# Reading a minibinder's interface with TsaE

The surface this binder covers consists of a β-strand, the loop leading into it and a neighbouring helical stretch. It belongs to the tRNA threonylcarbamoyladenosine biosynthesis protein TsaE from a Rhodothermales bacterium. All structures and binding outcomes here are computed, not measured.

Target: MSVGVSLEGMLPRETASAEETRSLGARLSAVLPAGAVVALVGDLGAGKTHLVKGLVDGLGGAGDEVSSPTFTIAQEYEADGDLILHVDAYRVDDPREFVEMGLEDSMDAARLVAIEWPEKMGSALPPDAVRVEITHLGGDRRRIRYLP

Starting 67-residue binder: GELRLYLPRPGKAPANVVVRPAGDRLLALEVTAEPAPGRRVRDYLLVPYDPDATLAEIIDLVKEAVR

Backbone model:
Amino acid sequence: MSVGVSLEGMLPRETASAEETRSLGARLSAVLPAGAVVALVGDLGAGKTHLVKGLVDGLGGAGDEVSSPTFTIAQEYEADGDLILHVDAYRVDDPREFVEMGLEDSMDAARLVAIEWPEKMGSALPPDAVRVEITHLGGDRRRIRYLP
Amino acid sequence: GELRLYLPRPGKAPANVVVRPAGDRLLALEVTAEPAPGRRVRDYLLVPYDPDATLAEIIDLVKEAVR
Repeated sequence: MSVGVSLEGMLPRETASAEETRSLGARLSAVLPAGAVVALVGDLGAGKTHLVKGLVDGLGGAGDEVSSPTFTIAQEYEADGDLILHVDAYRVDDPREFVEMGLEDSMDAARLVAIEWPEKMGSALPPDAVRVEITHLGGDRRRIRYLP
Repeated sequence: GELRLYLPRPGKAPANVVVRPAGDRLLALEVTAEPAPGRRVRDYLLVPYDPDATLAEIIDLVKEAVR
């Protein structure tokens, strides 16, 4: 069964809190194969990082350690002997900047790569990345959907 | 042209940092640490810098960025 068919069985989904968004991320991790790249689309504050915390939780890591510190573009997180790479491209103005960062080895070795602001990556975004959108529905409510 | 630094950090595992220019006004930092035995992780930063900065100023900037 392809990743897309599995995701269409789980999404779209509405969540009522950051904790529910994180729990959804943990459930989504179960259908994401080794080496999957998840491209997270959504406005600032939509909950992309909460979904990443969930992905880390679901793969056996500590999602509470997930953050986007000032100037950080990518961080590795340990999950049951594997690594998860979280990329937050918000501050990247020119995709060529990714060439200078040397991310290729970490992306190739990761159990999962989660990318926030994938539109900033240009050709550095793998063409087979799984696109997931998070939108505000007011208050703490969000809609998470797969973009085939 | 890369600069390599070993930086102790208060309350954290020491960092090995590779510093490269990324265009005219950014430094790309690859920060490697071993927060637990046998567990090596990397962080990747893009840090704004003054292209006229001295080496000492760049080192101080890097220390602050990875603190």

The binder's fourth strand pairs with the target's backbone between F71 and E76. Each variant makes one or two swaps in the incumbent, the best design so far, and is compared with it.

## The fourth strand and its neighbour

Q: Should I expect P to E at binder position 48 to leave binding intact, or change it?

A: Change it for the worse, by prediction. P48 rests against the target's F71, and the glutamate variant has no reliable pose. A flexible, charged side chain is probably a poor partner for that aromatic ring.

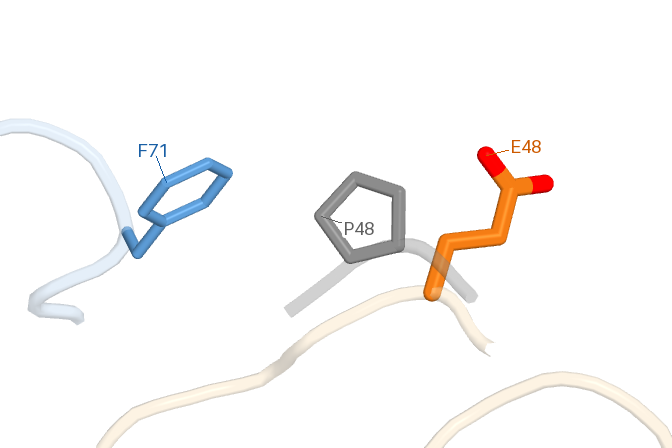
P to E at position 48 near target F71, with the old side chain gray, the new one orange and target residues blue. Here and below, any dashes link polar atoms that lie close in one sampled model; a bond that most other predictions lack is treated as absent in the text.

Q: What happens to affinity with R to Y at position 42 and L to V at position 45?

A: Predicted affinity falls sharply. In the incumbent, R42 hydrogen-bonds to target E76 and L45 leans on target F71. The variant cannot be placed with confidence, and the blame cannot be divided between the swaps.

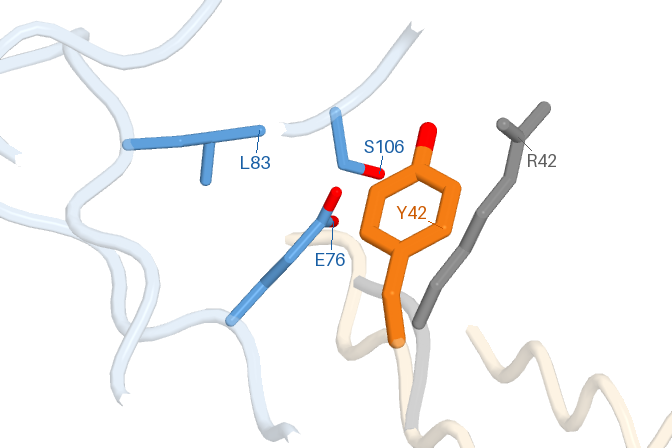
R to Y at position 42, laid onto the earlier pose, with target E76, L83 and S106.

Q: Would A to I at position 22, with P to G at position 48, make the binder worse or better?

A: Worse, the model predicts. On the binder's second strand, A22 only grazes target E100, whereas isoleucine presses against E100 and M101. Glycine, however, gives up the contact with target F71, and binder Y44 loses M101. Either swap could be responsible.

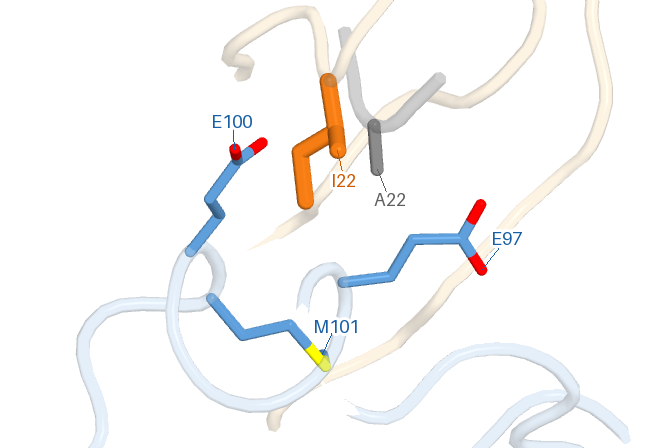
A to I at position 22, with target E97, E100 and M101.

Q: Does V to R at position 41 do anything to binding?

A: Not really; it is predicted to be neutral. Valine brushes target E76 and L83, and arginine just as lightly brushes E65, Q75, E76 and Y77. Despite the acids nearby, it forms no salt bridge.

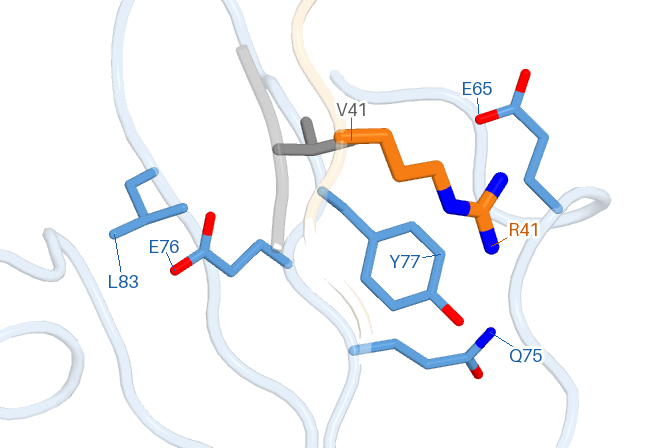
V to R at position 41, with target E65, Q75, E76, Y77 and L83.

Q: Should I expect L to K at position 46 to change binding?

A: Yes, for the worse in the prediction. Leucine lies against target I73, E97 and M101. Lysine gains salt bridges with D93 and E97 and a hydrogen bond to the R91 backbone, but loses M101. The new bonds apparently do not repay the lost hydrophobic contact and the cost of drawing a charge out of water.

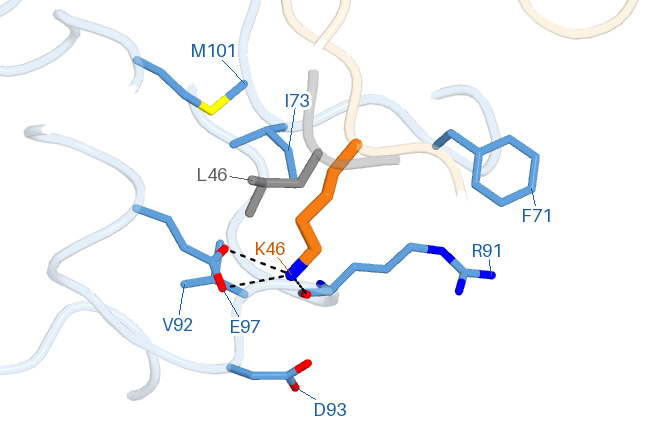
L to K at position 46, with target F71, I73, R91, D93, E97 and M101.

Q: What happens to affinity with P to I at position 48?

A: Computed affinity drops steeply. Proline's contact with target F71 gives way to a complex with no dependable pose. Hydrophobicity alone seems insufficient, so proline's shape or its restraint of the backbone may matter.

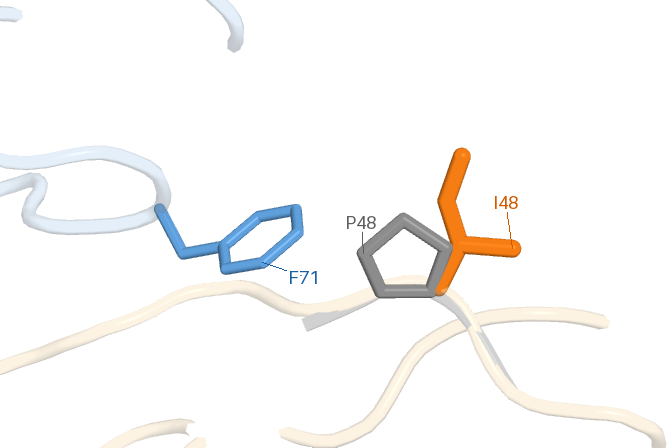
P to I at position 48, laid onto the earlier pose, with target F71.

## The middle of the paired strand

Q: Would Y to W at position 44 make the binder worse or better?

A: Far better, by prediction, and this variant becomes the incumbent. Tyrosine sits against target A74, M101, L103 and S106. Tryptophan keeps all four and the backbone pairing, and also reaches E76 and L85. Its larger ring probably fills this mostly hydrophobic pocket well enough to outweigh losing tyrosine's hydrogen bond to S106.

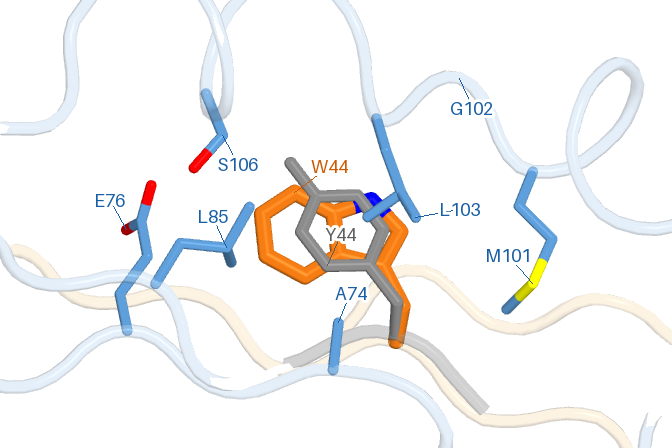
Y to W at position 44, with target A74, E76, L85, M101, L103 and S106.

Q: Does L to F at position 45 do anything to binding?

A: Yes, it weakens predicted binding. Phenylalanine retains leucine's contact with target F71 and adds T72, so the contacts do not explain the loss. The rigid ring may fit awkwardly.

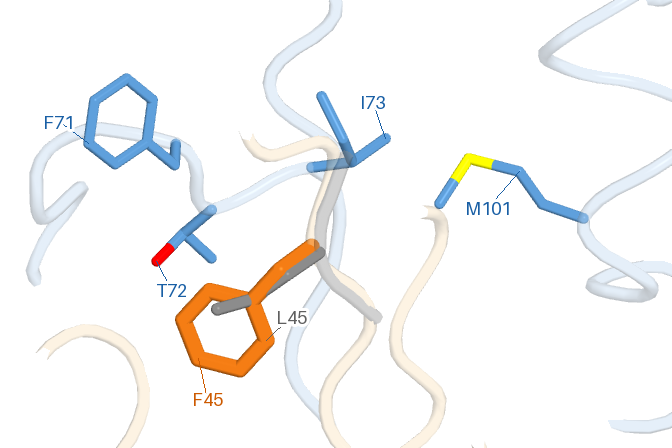
L to F at position 45, with target F71, T72, I73 and M101.

Q: Should I expect D to T at position 43 to leave binding intact, or change it?

A: Change it for the better, in the model, and threonine is carried forward. Both residues lie against target Q75, but threonine adds a hydrogen bond to it. That bond does not persist in later models, so threonine's preference for strands, or the removal of a negative charge beside an acidic surface, may also contribute.

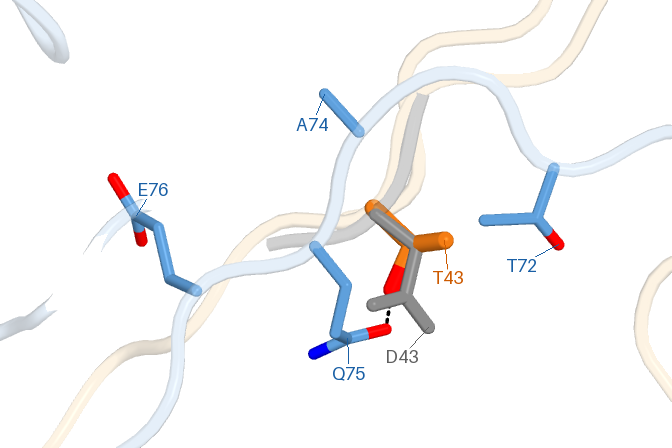
D to T at position 43, with target T72, A74, Q75 and E76.

Q: What happens to affinity with W to M at position 44?

A: It is predicted to plunge. Methionine keeps the backbone pairing and touches target A74, M101 and L103, but loses E76, L85 and S106. A hydrogen bond that tryptophan makes to the M101 backbone in this incumbent also disappears. The pocket seems to need a broad ring.

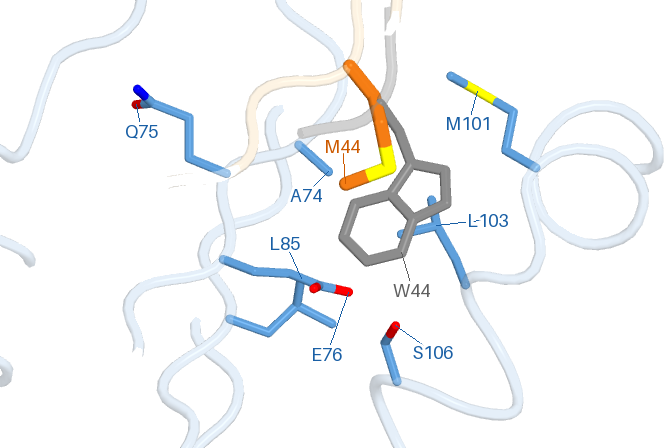
W to M at position 44, with target A74, E76, L85, M101, L103 and S106.

## The F71 loop and the helical flank

Q: Would P to G at position 48, on its own, make the binder worse or better?

A: Worse, as computed. Glycine cannot maintain proline's contact with target F71, and binder L46 loses touch with target E97. With no side chain and a freer backbone, this end of the strand probably sits less securely.

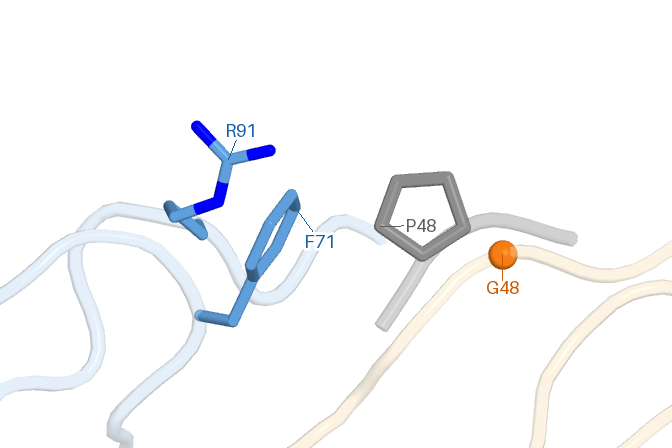
P to G at position 48, with target F71 and R91.

Q: Does L to M at position 45 do anything to binding?

A: Not really; predicted binding stays about level, and the incumbent keeps leucine. Methionine meets target F71 as leucine does, plausibly because both are pliable hydrophobic chains of similar size.

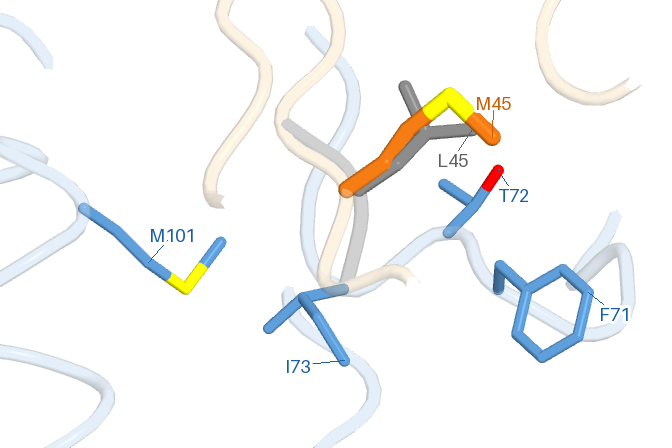
L to M at position 45, with target F71, T72, I73 and M101.

Q: Should I expect A to R at position 22, together with L to M at position 45, to change binding?

A: Yes, for the better by prediction, and both swaps enter the incumbent. Where alanine hardly reaches target E100, arginine lies along E97 and E100, forming a salt bridge with E97 and a hydrogen bond to the E100 backbone. Methionine simply keeps the F71 contact. Since it is neutral alone, the gain most likely comes from arginine complementing this acidic helix.

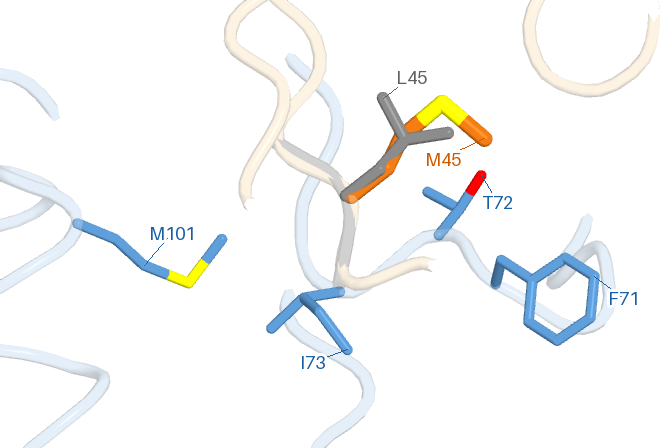
L to M at position 45, with target F71, T72, I73 and M101.

## Along the strand between E76 and F71

Q: What happens to affinity with R to Y at position 42 alone?

A: Modelled affinity falls. In this incumbent, R42 forms a salt bridge with target E76. Tyrosine preserves the backbone hydrogen bonds and the packing but cannot supply the charge, which probably accounts for the decline.

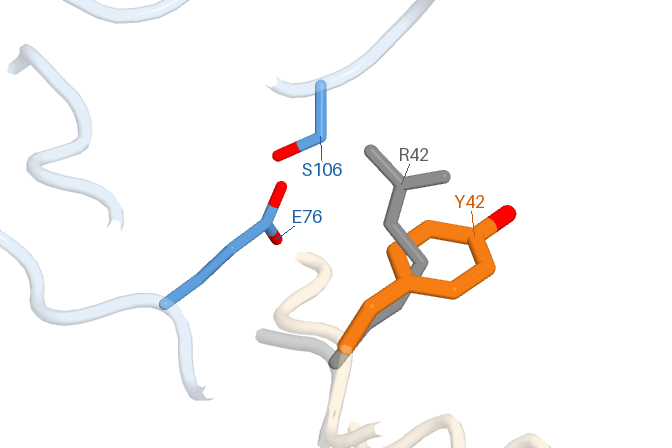
R to Y at position 42, with target E76 and S106.

Q: Would V to I at position 47 make the binder worse or better?

A: Neither, in the prediction, so valine stays. Both branched side chains touch target F71, and the extra carbon finds no new partner.

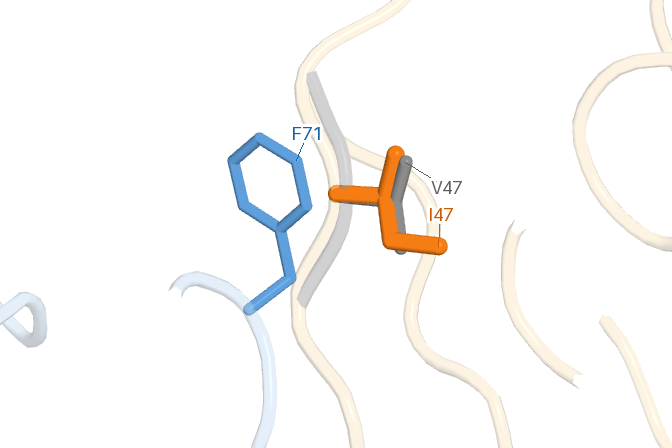
V to I at position 47, with target F71.

Q: Does W to D at position 44, with P to F at position 48, do anything to binding?

A: Yes, it greatly weakens predicted binding, and the binder adopts a different pose. Aspartate abandons tryptophan's pocket and pairs with the backbone of target E76, bringing like charges together. Phenylalanine, replacing the proline that rests on target F71, bonds to that residue's backbone and lies against I73 and R91. The strand pairing has slipped, though neither swap can be singled out.

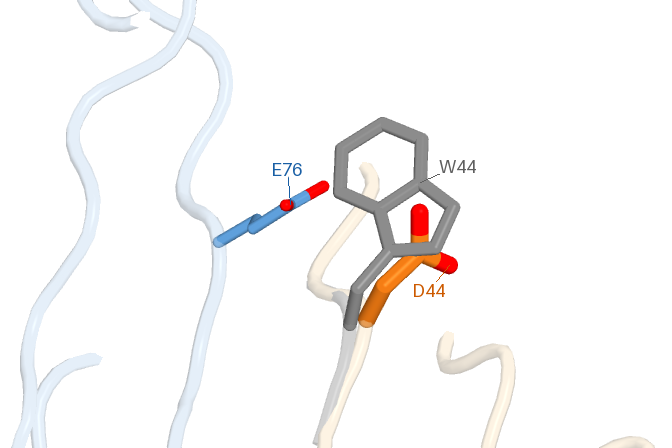
W to D at position 44, with the old binder laid onto the new pose, beside target E76.

Q: Should I expect T to I at position 43, with P to S at position 48, to leave binding intact?

A: No, it is predicted to worsen. Isoleucine keeps threonine's contact with target Q75 and adds T72, while serine loses hold of F71. This resembles the other losses at position 48, but isoleucine's own effect is unknown.

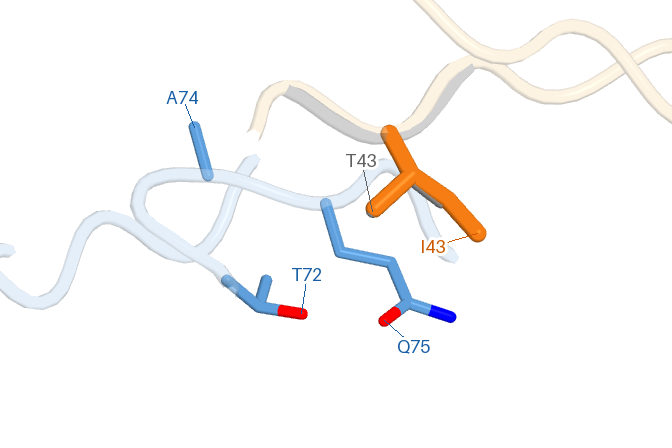
T to I at position 43, with target T72, A74 and Q75.

Q: What happens to affinity with R to D at position 42?

A: Predicted affinity declines. The backbone bonds to target E76 survive, but the salt bridge is replaced by two negative charges close together, and binder W44 loses its hydrogen bond to target M101. As with tyrosine, the missing positive charge is a likely cause.

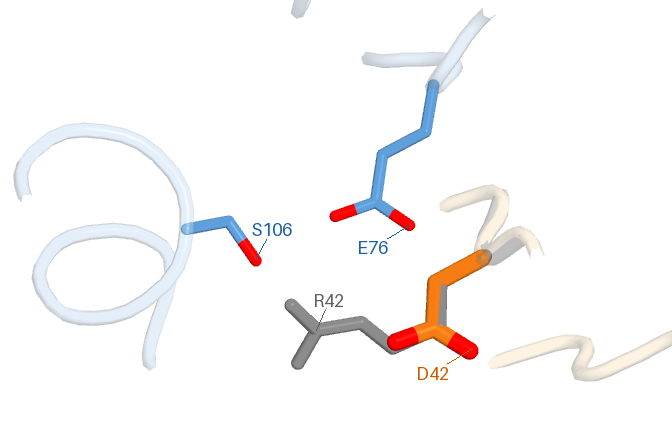
R to D at position 42, with target E76 and S106.

## The interface as a whole

The best design carries A to R at position 22, D to T at position 43, Y to W at position 44 and L to M at position 45. It is predicted to bind far better than the starting design, with a confidently modelled interface.

Its sequence: GELRLYLPRPGKAPANVVVRPRGDRLLALEVTAEPAPGRRVRTWMLVPYDPDATLAEIIDLVKEAVR

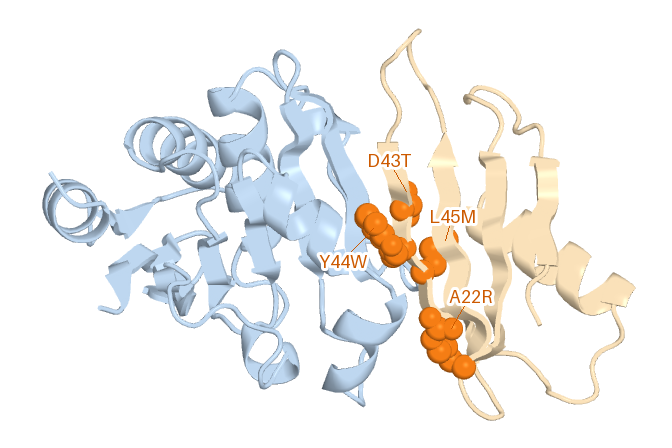
The final complex, with the target pale blue, the binder pale orange and the side chains that differ from the start as orange spheres.

The predictions favor a binder strand paired with the target's backbone from F71 to E76, anchored by tryptophan at position 44 in the pocket lined by target A74, L85, M101 and L103. They favor leucine at 46 against target I73 and M101, proline at 48 against F71, and threonine over aspartate at 43 beside Q75. Near F71, position 45 accepts leucine or methionine, and position 47 valine or isoleucine.

Positive charge is favored where it has a definite partner: binder R22 with target E97, and R42 with E76. Binder R39 also pairs with target E78, though no variant tests it. The predictions argue against a smaller side chain at 44, lysine at 46, phenylalanine at 45, losing the positive charge at 42, and replacing the proline at 48.